Client: The target is an AlpA family phage regulatory protein from Alteromonas: MTHIPHLKILRKSEVAETLGISLSGVREKTVHGLLPPFISLGPKKIGYLSHEIQAVISALSVGQGDEEIRKLISELVGKRKQYSEAITQSLFRPVGAEL

The starting nanobody is: QVQLQESGGGLVQAGDSLRLSCAASGRTSDIAFMGWFRQAPGKEREFVAGIYRNIDVTHYADFVKGRFTISRDNVKNTVYLQMNSLKPEDTAVYYCAASEEAPYSWGENWFDYWGQGTQVTVSS

The two are predicted to dock like this:
Amino acid sequence: MTHIPHLKILRKSEVAETLGISLSGVREKTVHGLLPPFISLGPKKIGYLSHEIQAVISALSVGQGDEEIRKLISELVGKRKQYSEAITQSLFRPVGAEL
Amino acid sequence: QVQLQESGGGLVQAGDSLRLSCAASGRTSDIAFMGWFRQAPGKEREFVAGIYRNIDVTHYADFVKGRFTISRDNVKNTVYLQMNSLKPEDTAVYYCAASEEAPYSWGENWFDYWGQGTQVTVSS
Repeated sequence: MTHIPHLKILRKSEVAETLGISLSGVREKTVHGLLPPFISLGPKKIGYLSHEIQAVISALSVGQGDEEIRKLISELVGKRKQYSEAITQSLFRPVGAEL
Repeated sequence: QVQLQESGGGLVQAGDSLRLSCAASGRTSDIAFMGWFRQAPGKEREFVAGIYRNIDVTHYADFVKGRFTISRDNVKNTVYLQMNSLKPEDTAVYYCAASEEAPYSWGENWFDYWGQGTQVTVSS
């Protein structure tokens, strides 16, 4: 069974607050693969997926290093399509089906 | 500054394969994303494929349809485009491009550095 995370979008400022770093720190970590790539919300508008940020915090809390975090992020991003497809299929289930 | 140098273009027959290379030099540690664009005569430059430098995530234009594969070698600061099942409509100048940040979209305006281009010609 695929576990589908609760999808929530965080602004860059919310990510900075959550991590206790500057906005430029968020940008720098993202460039170096230590935070997940942002998603586009429109012209010059971006966001971060909350569950991906939480996964990085979890990895940091147990002392994982940069390469472990880059690997984790690659896996998280690789699942984005799978989660999108699973949510879409759930939305189109027959009327009255147990969720 | 960052310099990009493409190689591997040439003349091939429809159905053949080619492998393009793009070597980056200079301040390459600041590059987040590298990729390939192409431009056929009389057409606009269009995105082909791209890859993040620090995570294993790739993007492809829809017309690729699994025929092309992008990869990287960070020790050599090089990205590769393996092009299989080439068609005459793939004839174009292929440009390597790089950006210091993840691009907001796959349009050419979001890329900071460009190579000189390498010609790929696919005869029928």

Consultant: Every structure and every effect on binding described here is computed rather than measured.

Client: Numbering sequentially along each chain, the first mutation is A32V in the binder's CDR1, where alanine rests against target V31. What happens?

Consultant: Predicted binding is far weaker, and the variant cannot be placed reliably on the target. Branched valine probably needs more room than this spot offers. A32 stays.

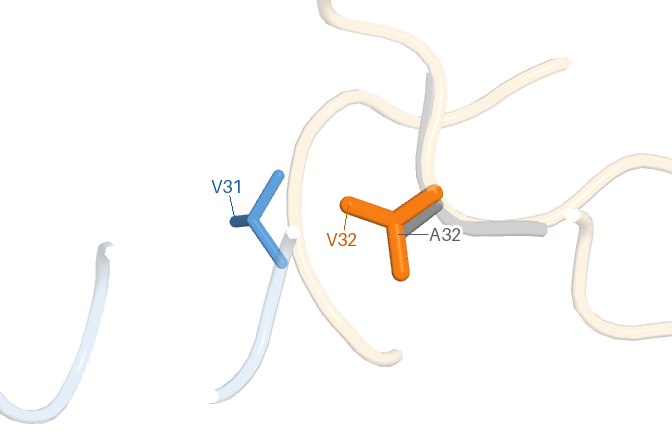
A32V beside target V31, with the old side chain gray, the new one orange and target residues blue. Each close-up shows one of several predicted models, with close polar atoms joined by dashes; the discussion ignores those that don't recur across predictions.

Client: What about A102G in CDR3, where alanine touches target F38?

Consultant: Predicted affinity increases, making this the best design so far. G102 has no steady contact, but binder Y104 now meets target F38, and binder E101 forms a salt bridge with target K12. Glycine may let the loop settle differently.

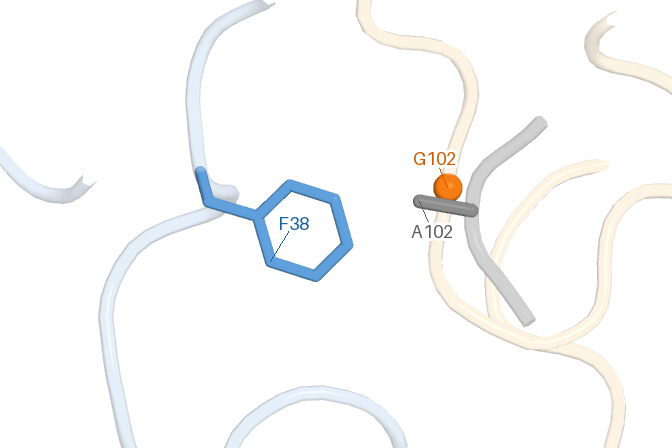
A102G with target F38.

Client: On that design comes S29F+G102A+P103I. Binder S29 grazes target V31 and H32, while G102 and P103 have no steady partners.

Consultant: This is a far better predicted binder, and all three mutations carry forward. A102 touches target T30 and P37, I103 lies against target F38, and F29 only brushes target H32. The backbones of binder A102 and Y104 both hydrogen-bond to that of F38, suggesting strand-like pairing. Replacing proline may permit that geometry, but no mutation is isolated here.

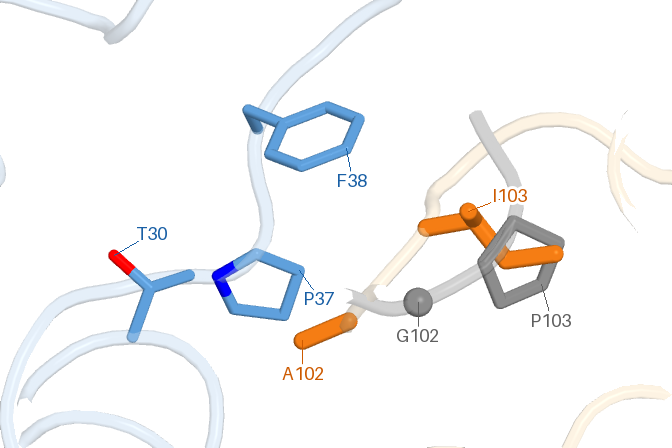
G102A+P103I with target T30, P37 and F38.

Client: And I55L in CDR2? The isoleucine nestles among target G33, P37, R70 and I73.

Consultant: Predicted binding is about the same. Leucine reaches the same residues, so the patch seems to accept either shape of hydrophobic side chain. I55 is kept.

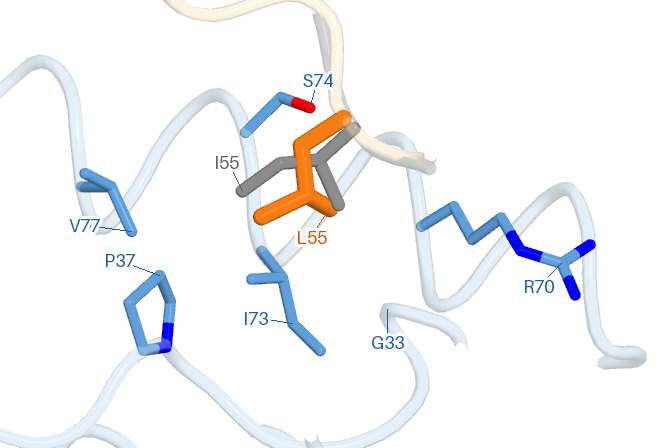
I55L with target G33, P37, R70 and I73.

Client: How does I55A+A102S+S105I fare? I55 fills that patch, A102 contacts target T30, P37 and F38, and S105 skims target S40.

Consultant: Predicted affinity decreases sharply, with no dependable model of the complex, so the variant is dropped. Shrinking I55 may leave its patch unfilled, though the other mutations could also contribute.

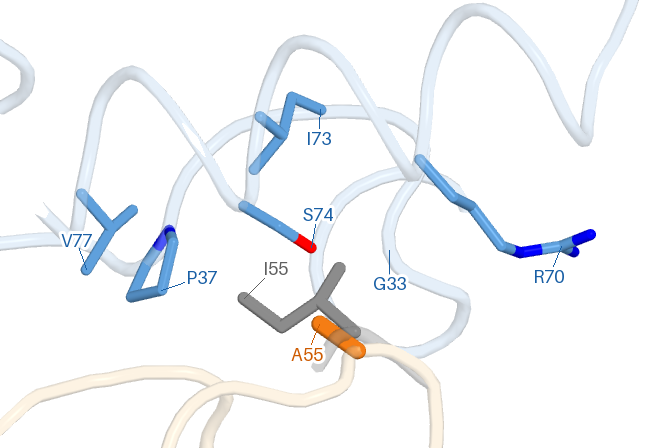
I55A laid onto the earlier design's pose, with target G33, P37, R70 and I73.

Client: Next is F29V+Y52K+Y104S. F29 brushes target H32 and Y52 leans on target P37. Y104 pairs with the target's F38 backbone and touches its V77 and R80.

Consultant: It is a far poorer predicted binder, of uncertain placement, and is set aside. Three aromatic rings go at once, which plausibly removes much of the packing, but their shares cannot be separated.

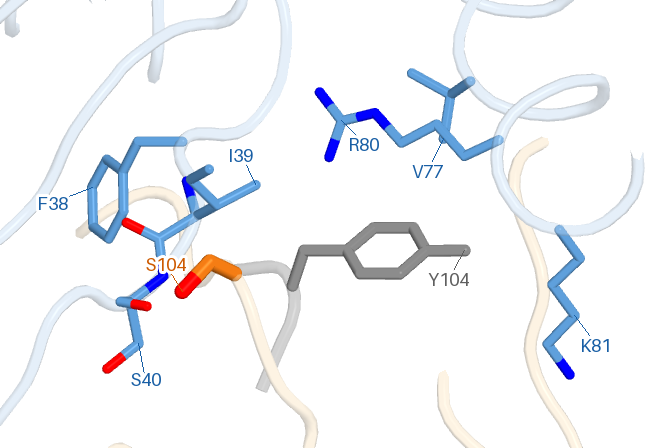
Y104S laid onto the earlier design's pose, with target F38, V77 and R80.

Client: What of Y52R+A102G+Y104F? Y52 meets target P37, while A102 and Y104 both pair with target F38 through the backbone.

Consultant: Predicted binding is much weaker, and no trustworthy arrangement emerges. Nothing is kept. Both variants that put a positive charge at binder position 52 fare badly, hinting that P37 prefers a ring, though losing the hydroxyl of Y104 could matter too.

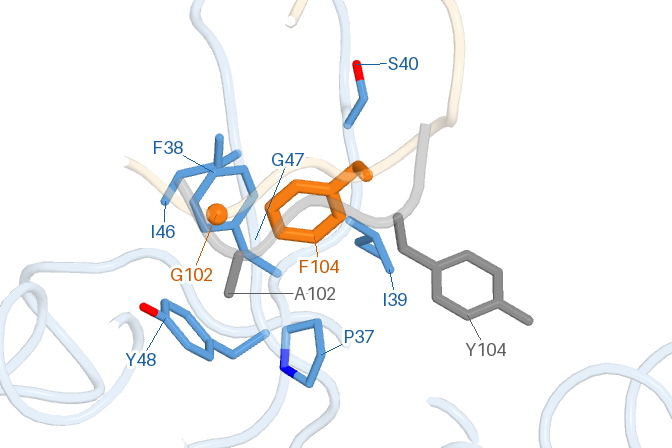
Y104F+A102G laid onto the earlier design's pose, with target P37, F38, I39 and S40.

Client: Suppose the only mutation is I55E, at the isoleucine that contacts target G33, P37, R70 and I73.

Consultant: Predicted affinity decreases greatly, leaving no reliable binding geometry. Although target R70 is positively charged, the patch is largely nonpolar, and burying a carboxylate there probably costs too much. I55 remains.

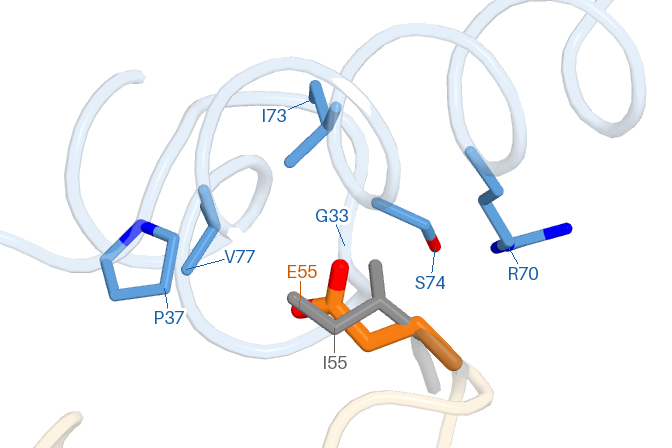
I55E laid onto the earlier design's pose, with target G33, P37, R70 and I73.

Client: Then there is D56S+V57D+W110Q. The backbone of D56 hydrogen-bonds to target S74, V57 touches target S74 and V77, and W110 covers target F38, S40 and I46.

Consultant: This one is a much poorer predicted binder, with no convincing fit, and is discarded. Two hydrophobic contact residues turn polar or charged, a likely cause, although none of the three mutations is seen alone.

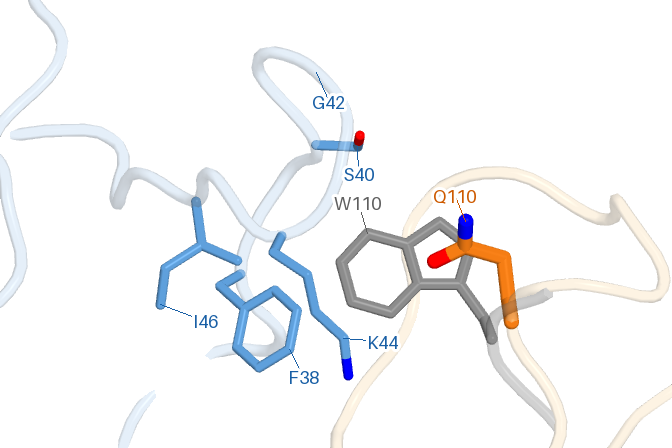
W110Q laid onto the earlier design's pose, with target F38, S40 and I46.

Client: How about F29W+E100T+A102G? F29 grazes target H32, and E100 holds target R27 by a salt bridge and a backbone hydrogen bond. A102 contacts target T30, P37 and F38.

Consultant: Predicted binding is stronger, and this becomes the best design so far. T100 and G102 keep their backbone bonds while giving up the salt bridge and the T30 and P37 contacts. W29 only skims target V31 and H32. Binder I103 gains target S40, though Y104 loses target R80. The backbone bonds may matter more than the lost contacts, but the credit belongs to the combination.

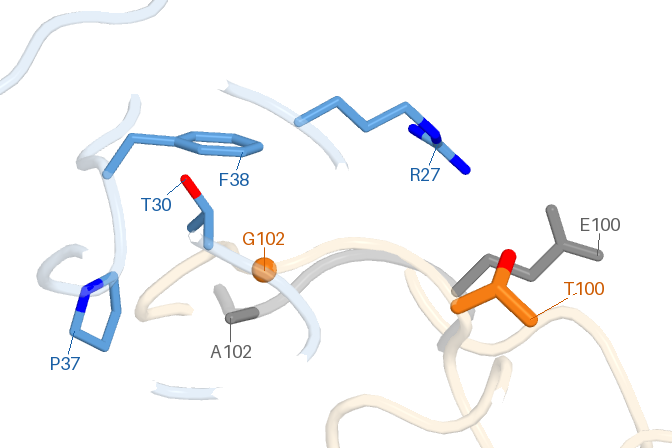
A102G+E100T with target R27, T30, P37 and F38.

Client: What does F33Q do? This CDR1 phenylalanine has no steady contact with the target.

Consultant: It gives a better predicted binder and is carried forward. Q33 has no steady contact either, but binder E101 and W110 now lie against target F38, and Y104 regains target R80. E101 loses its salt bridge to target R27. The effect looks indirect, perhaps through how CDR3 sits.

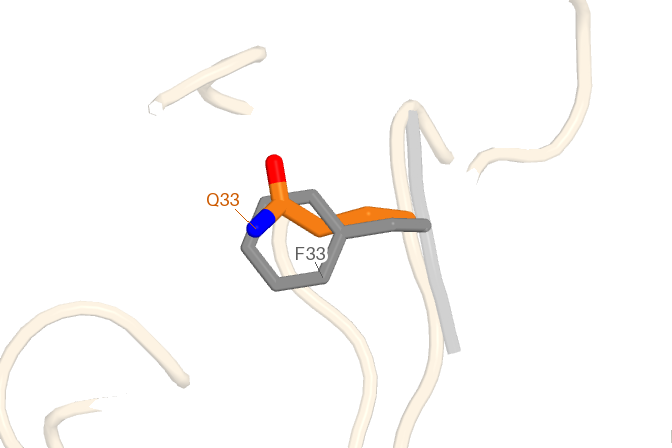
F33Q, with no target residue close enough to be drawn.

Client: And E101Y, where the glutamate rests on target F38?

Consultant: Predicted affinity is essentially unchanged, so E101 stays. Tyrosine touches F38 as well, and its ring apparently adds little.

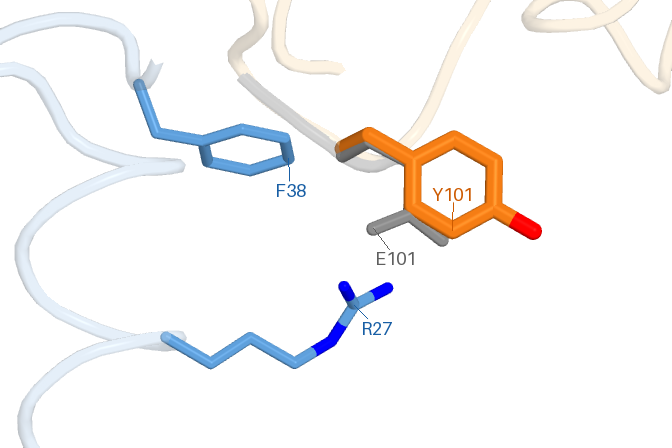
E101Y with target R27 and F38.

Client: Consider T100V+E101P+I103F. The backbone of T100 bonds to target R27, E101 touches target F38, and I103 meets target F38 and S40.

Consultant: Predicted binding is far weaker, and the variant is not kept. P101 and F103 still reach F38, but V100 loses the hydrogen bond, and binder W110 trades target F38 for S40. Proline's rigidity or phenylalanine's bulk may distort the loop.

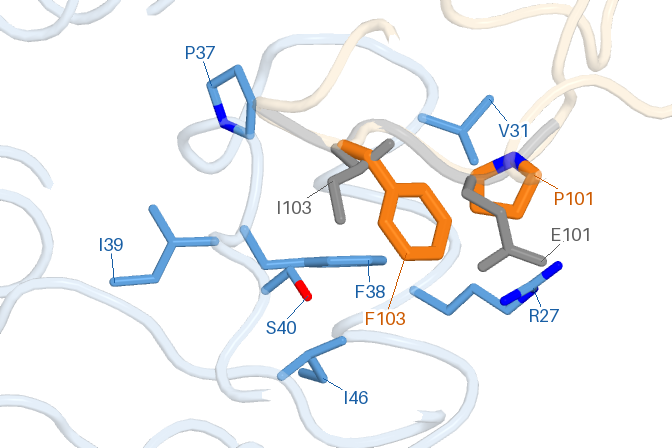
I103F+E101P with target R27, F38 and S40.

Client: What about Y104K alone? The tyrosine pairs with the backbone of target F38 and lies against target V77 and R80.

Consultant: There is a large decrease in predicted affinity, so Y104 is retained. Lysine preserves the backbone bond and the V77 contact but loses R80. A ring can pack along an arginine, whereas another positive charge is likely to be repelled.

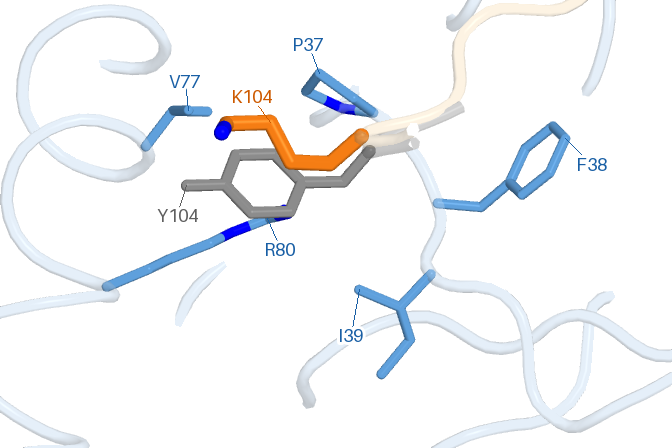
Y104K with target F38, V77 and R80.

Client: Next comes W29H+R53S+G102L. W29 lightly touches target V31 and H32, R53 grazes that same H32, and G102 pairs with target F38.

Consultant: The result is a far poorer predicted binder, and it is dropped. Yet H29 hydrogen-bonds to target H32, L102 adds target T30 and P37, and E101 recovers its salt bridge to target R27. The contacts do not explain this outcome.

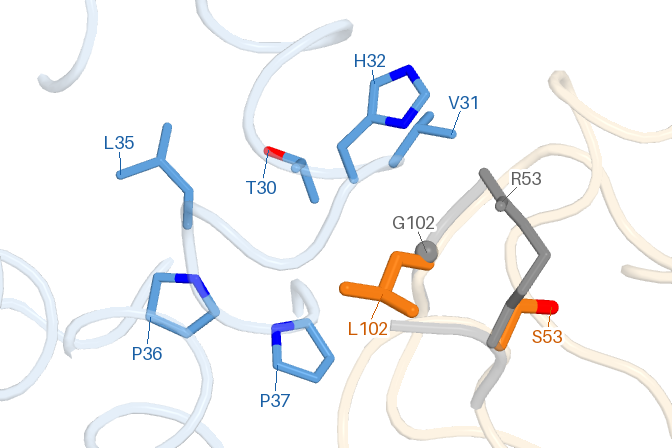
G102L+R53S with target T30, V31, H32 and P37.

Client: Does E101D change anything? It shortens the acidic side chain that touches target F38.

Consultant: Predicted binding holds about level, and E101 remains. Aspartate keeps the F38 contact, as tyrosine does, so this position seems tolerant.

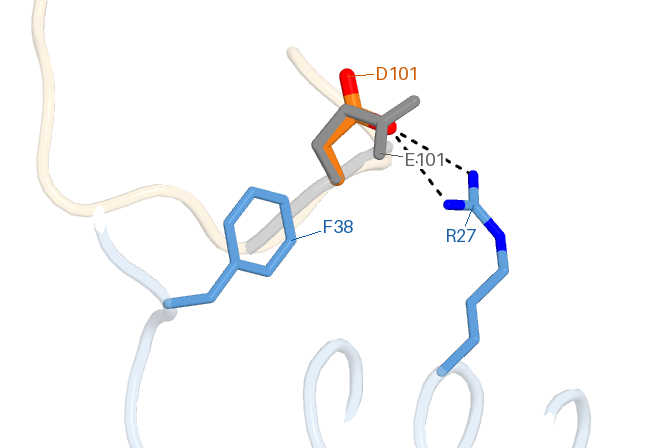
E101D with target R27 and F38.

Client: And N54Q in CDR2? The asparagine hydrogen-bonds to the backbone of target V31 and touches target H32.

Consultant: Predicted affinity is much the same, so N54 is kept. Glutamine loses the hydrogen bond but retains H32 and reaches target R70, possibly an even trade.

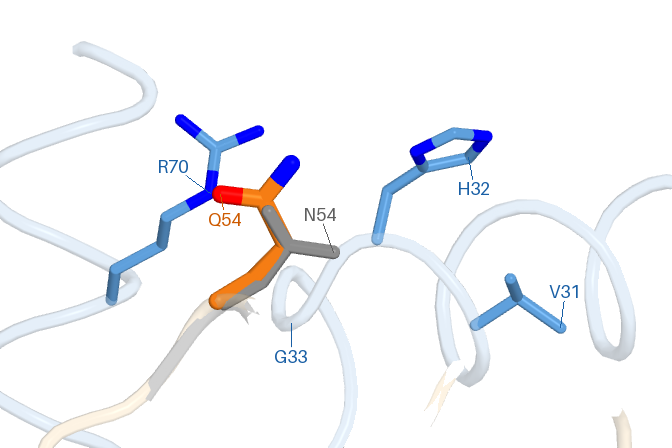
N54Q with target V31, H32, G33 and R70.

Client: What happens with A32K+I55E+T100W? A32 touches target V31, I55 sits among target G33, P37, R70 and I73, and T100 bonds to target R27.

Consultant: Predicted binding is much weaker, with no credible docking, and none of it is adopted. I55E is already very damaging alone and may be enough here, so little can be concluded about the other two.

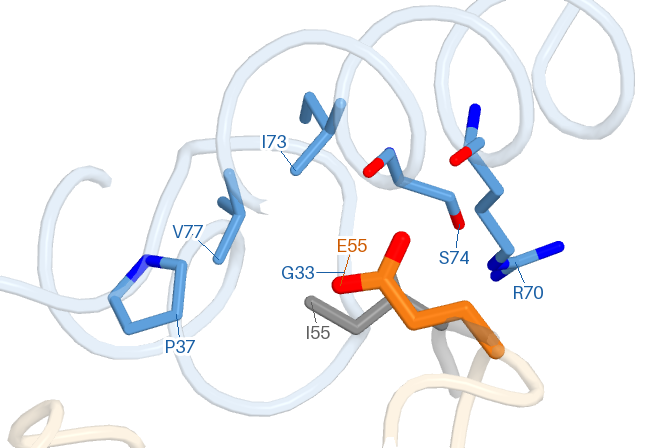
I55E overlaid on the earlier design's pose, with target G33, P37, R70 and I73.

Client: How does N54F+D56T+Y104K do? N54 contacts target V31 and H32, D56 bonds to target S74, and Y104 meets target F38, V77 and R80.

Consultant: Predicted affinity decreases steeply, and the variant is rejected. F54 exchanges the V31 bond for contact with target R70, and T56 adds a hydrogen bond to S74. K104 again loses R80, while binder D30 comes close to the like-charged target E28. Given its effect alone, Y104K could account for the drop.

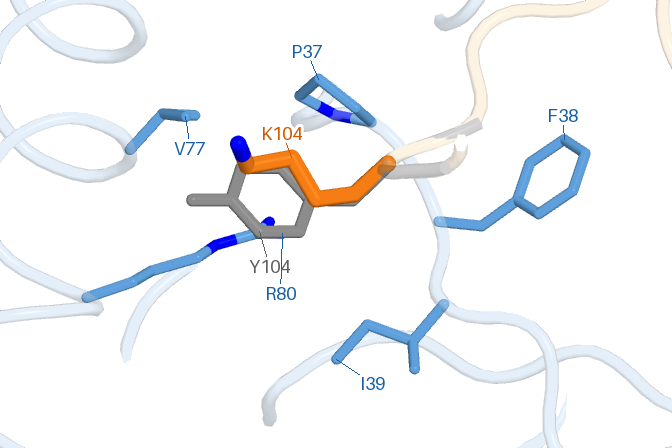
Y104K with target P37, F38, V77 and R80.

Client: Which design is best overall?

Consultant: The one carrying S29W+F33Q+E100T+A102G+P103I relative to the start. It is a far better predicted binder than the starting nanobody, with a confidently modelled interface. Its sequence is: QVQLQESGGGLVQAGDSLRLSCAASGRTWDIAQMGWFRQAPGKEREFVAGIYRNIDVTHYADFVKGRFTISRDNVKNTVYLQMNSLKPEDTAVYYCAASTEGIYSWGENWFDYWGQGTQVTVSS

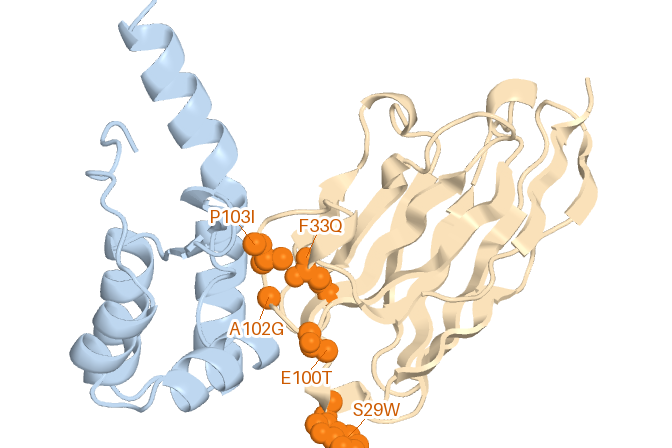
The whole final complex, with the target pale blue, the binder pale orange and the side chains that differ from the start as orange spheres.

Client: So what does this target want from a binder?

Consultant: The predictions favor a CDR3 that pairs with the backbone of target F38 through binder positions 102 and 104. That goes with a small residue, glycine or alanine, at 102, isoleucine at 103, and tyrosine at 104 against target V77 and R80. Binder W110 adds packing against F38, and the backbone at 100 holds target R27. Away from direct contact, glutamine is favored over phenylalanine at binder position 33.

In CDR2, they favor isoleucine or leucine at 55 for the patch around target P37 and I73. An aromatic Y52 and a hydrophobic V57 look worth keeping, though the evidence for them, as for I103 and W110, comes from combined mutations. Binder position 101 tolerates aspartate or tyrosine, and 54 accepts glutamine.

The clearest things to avoid in the binder are glutamate at 55, lysine at 104 and valine in place of the small A32. Extra salt bridges or hydrogen bonds do not guarantee stronger predicted binding, so preserve the backbone pairing and the nonpolar packing around it first.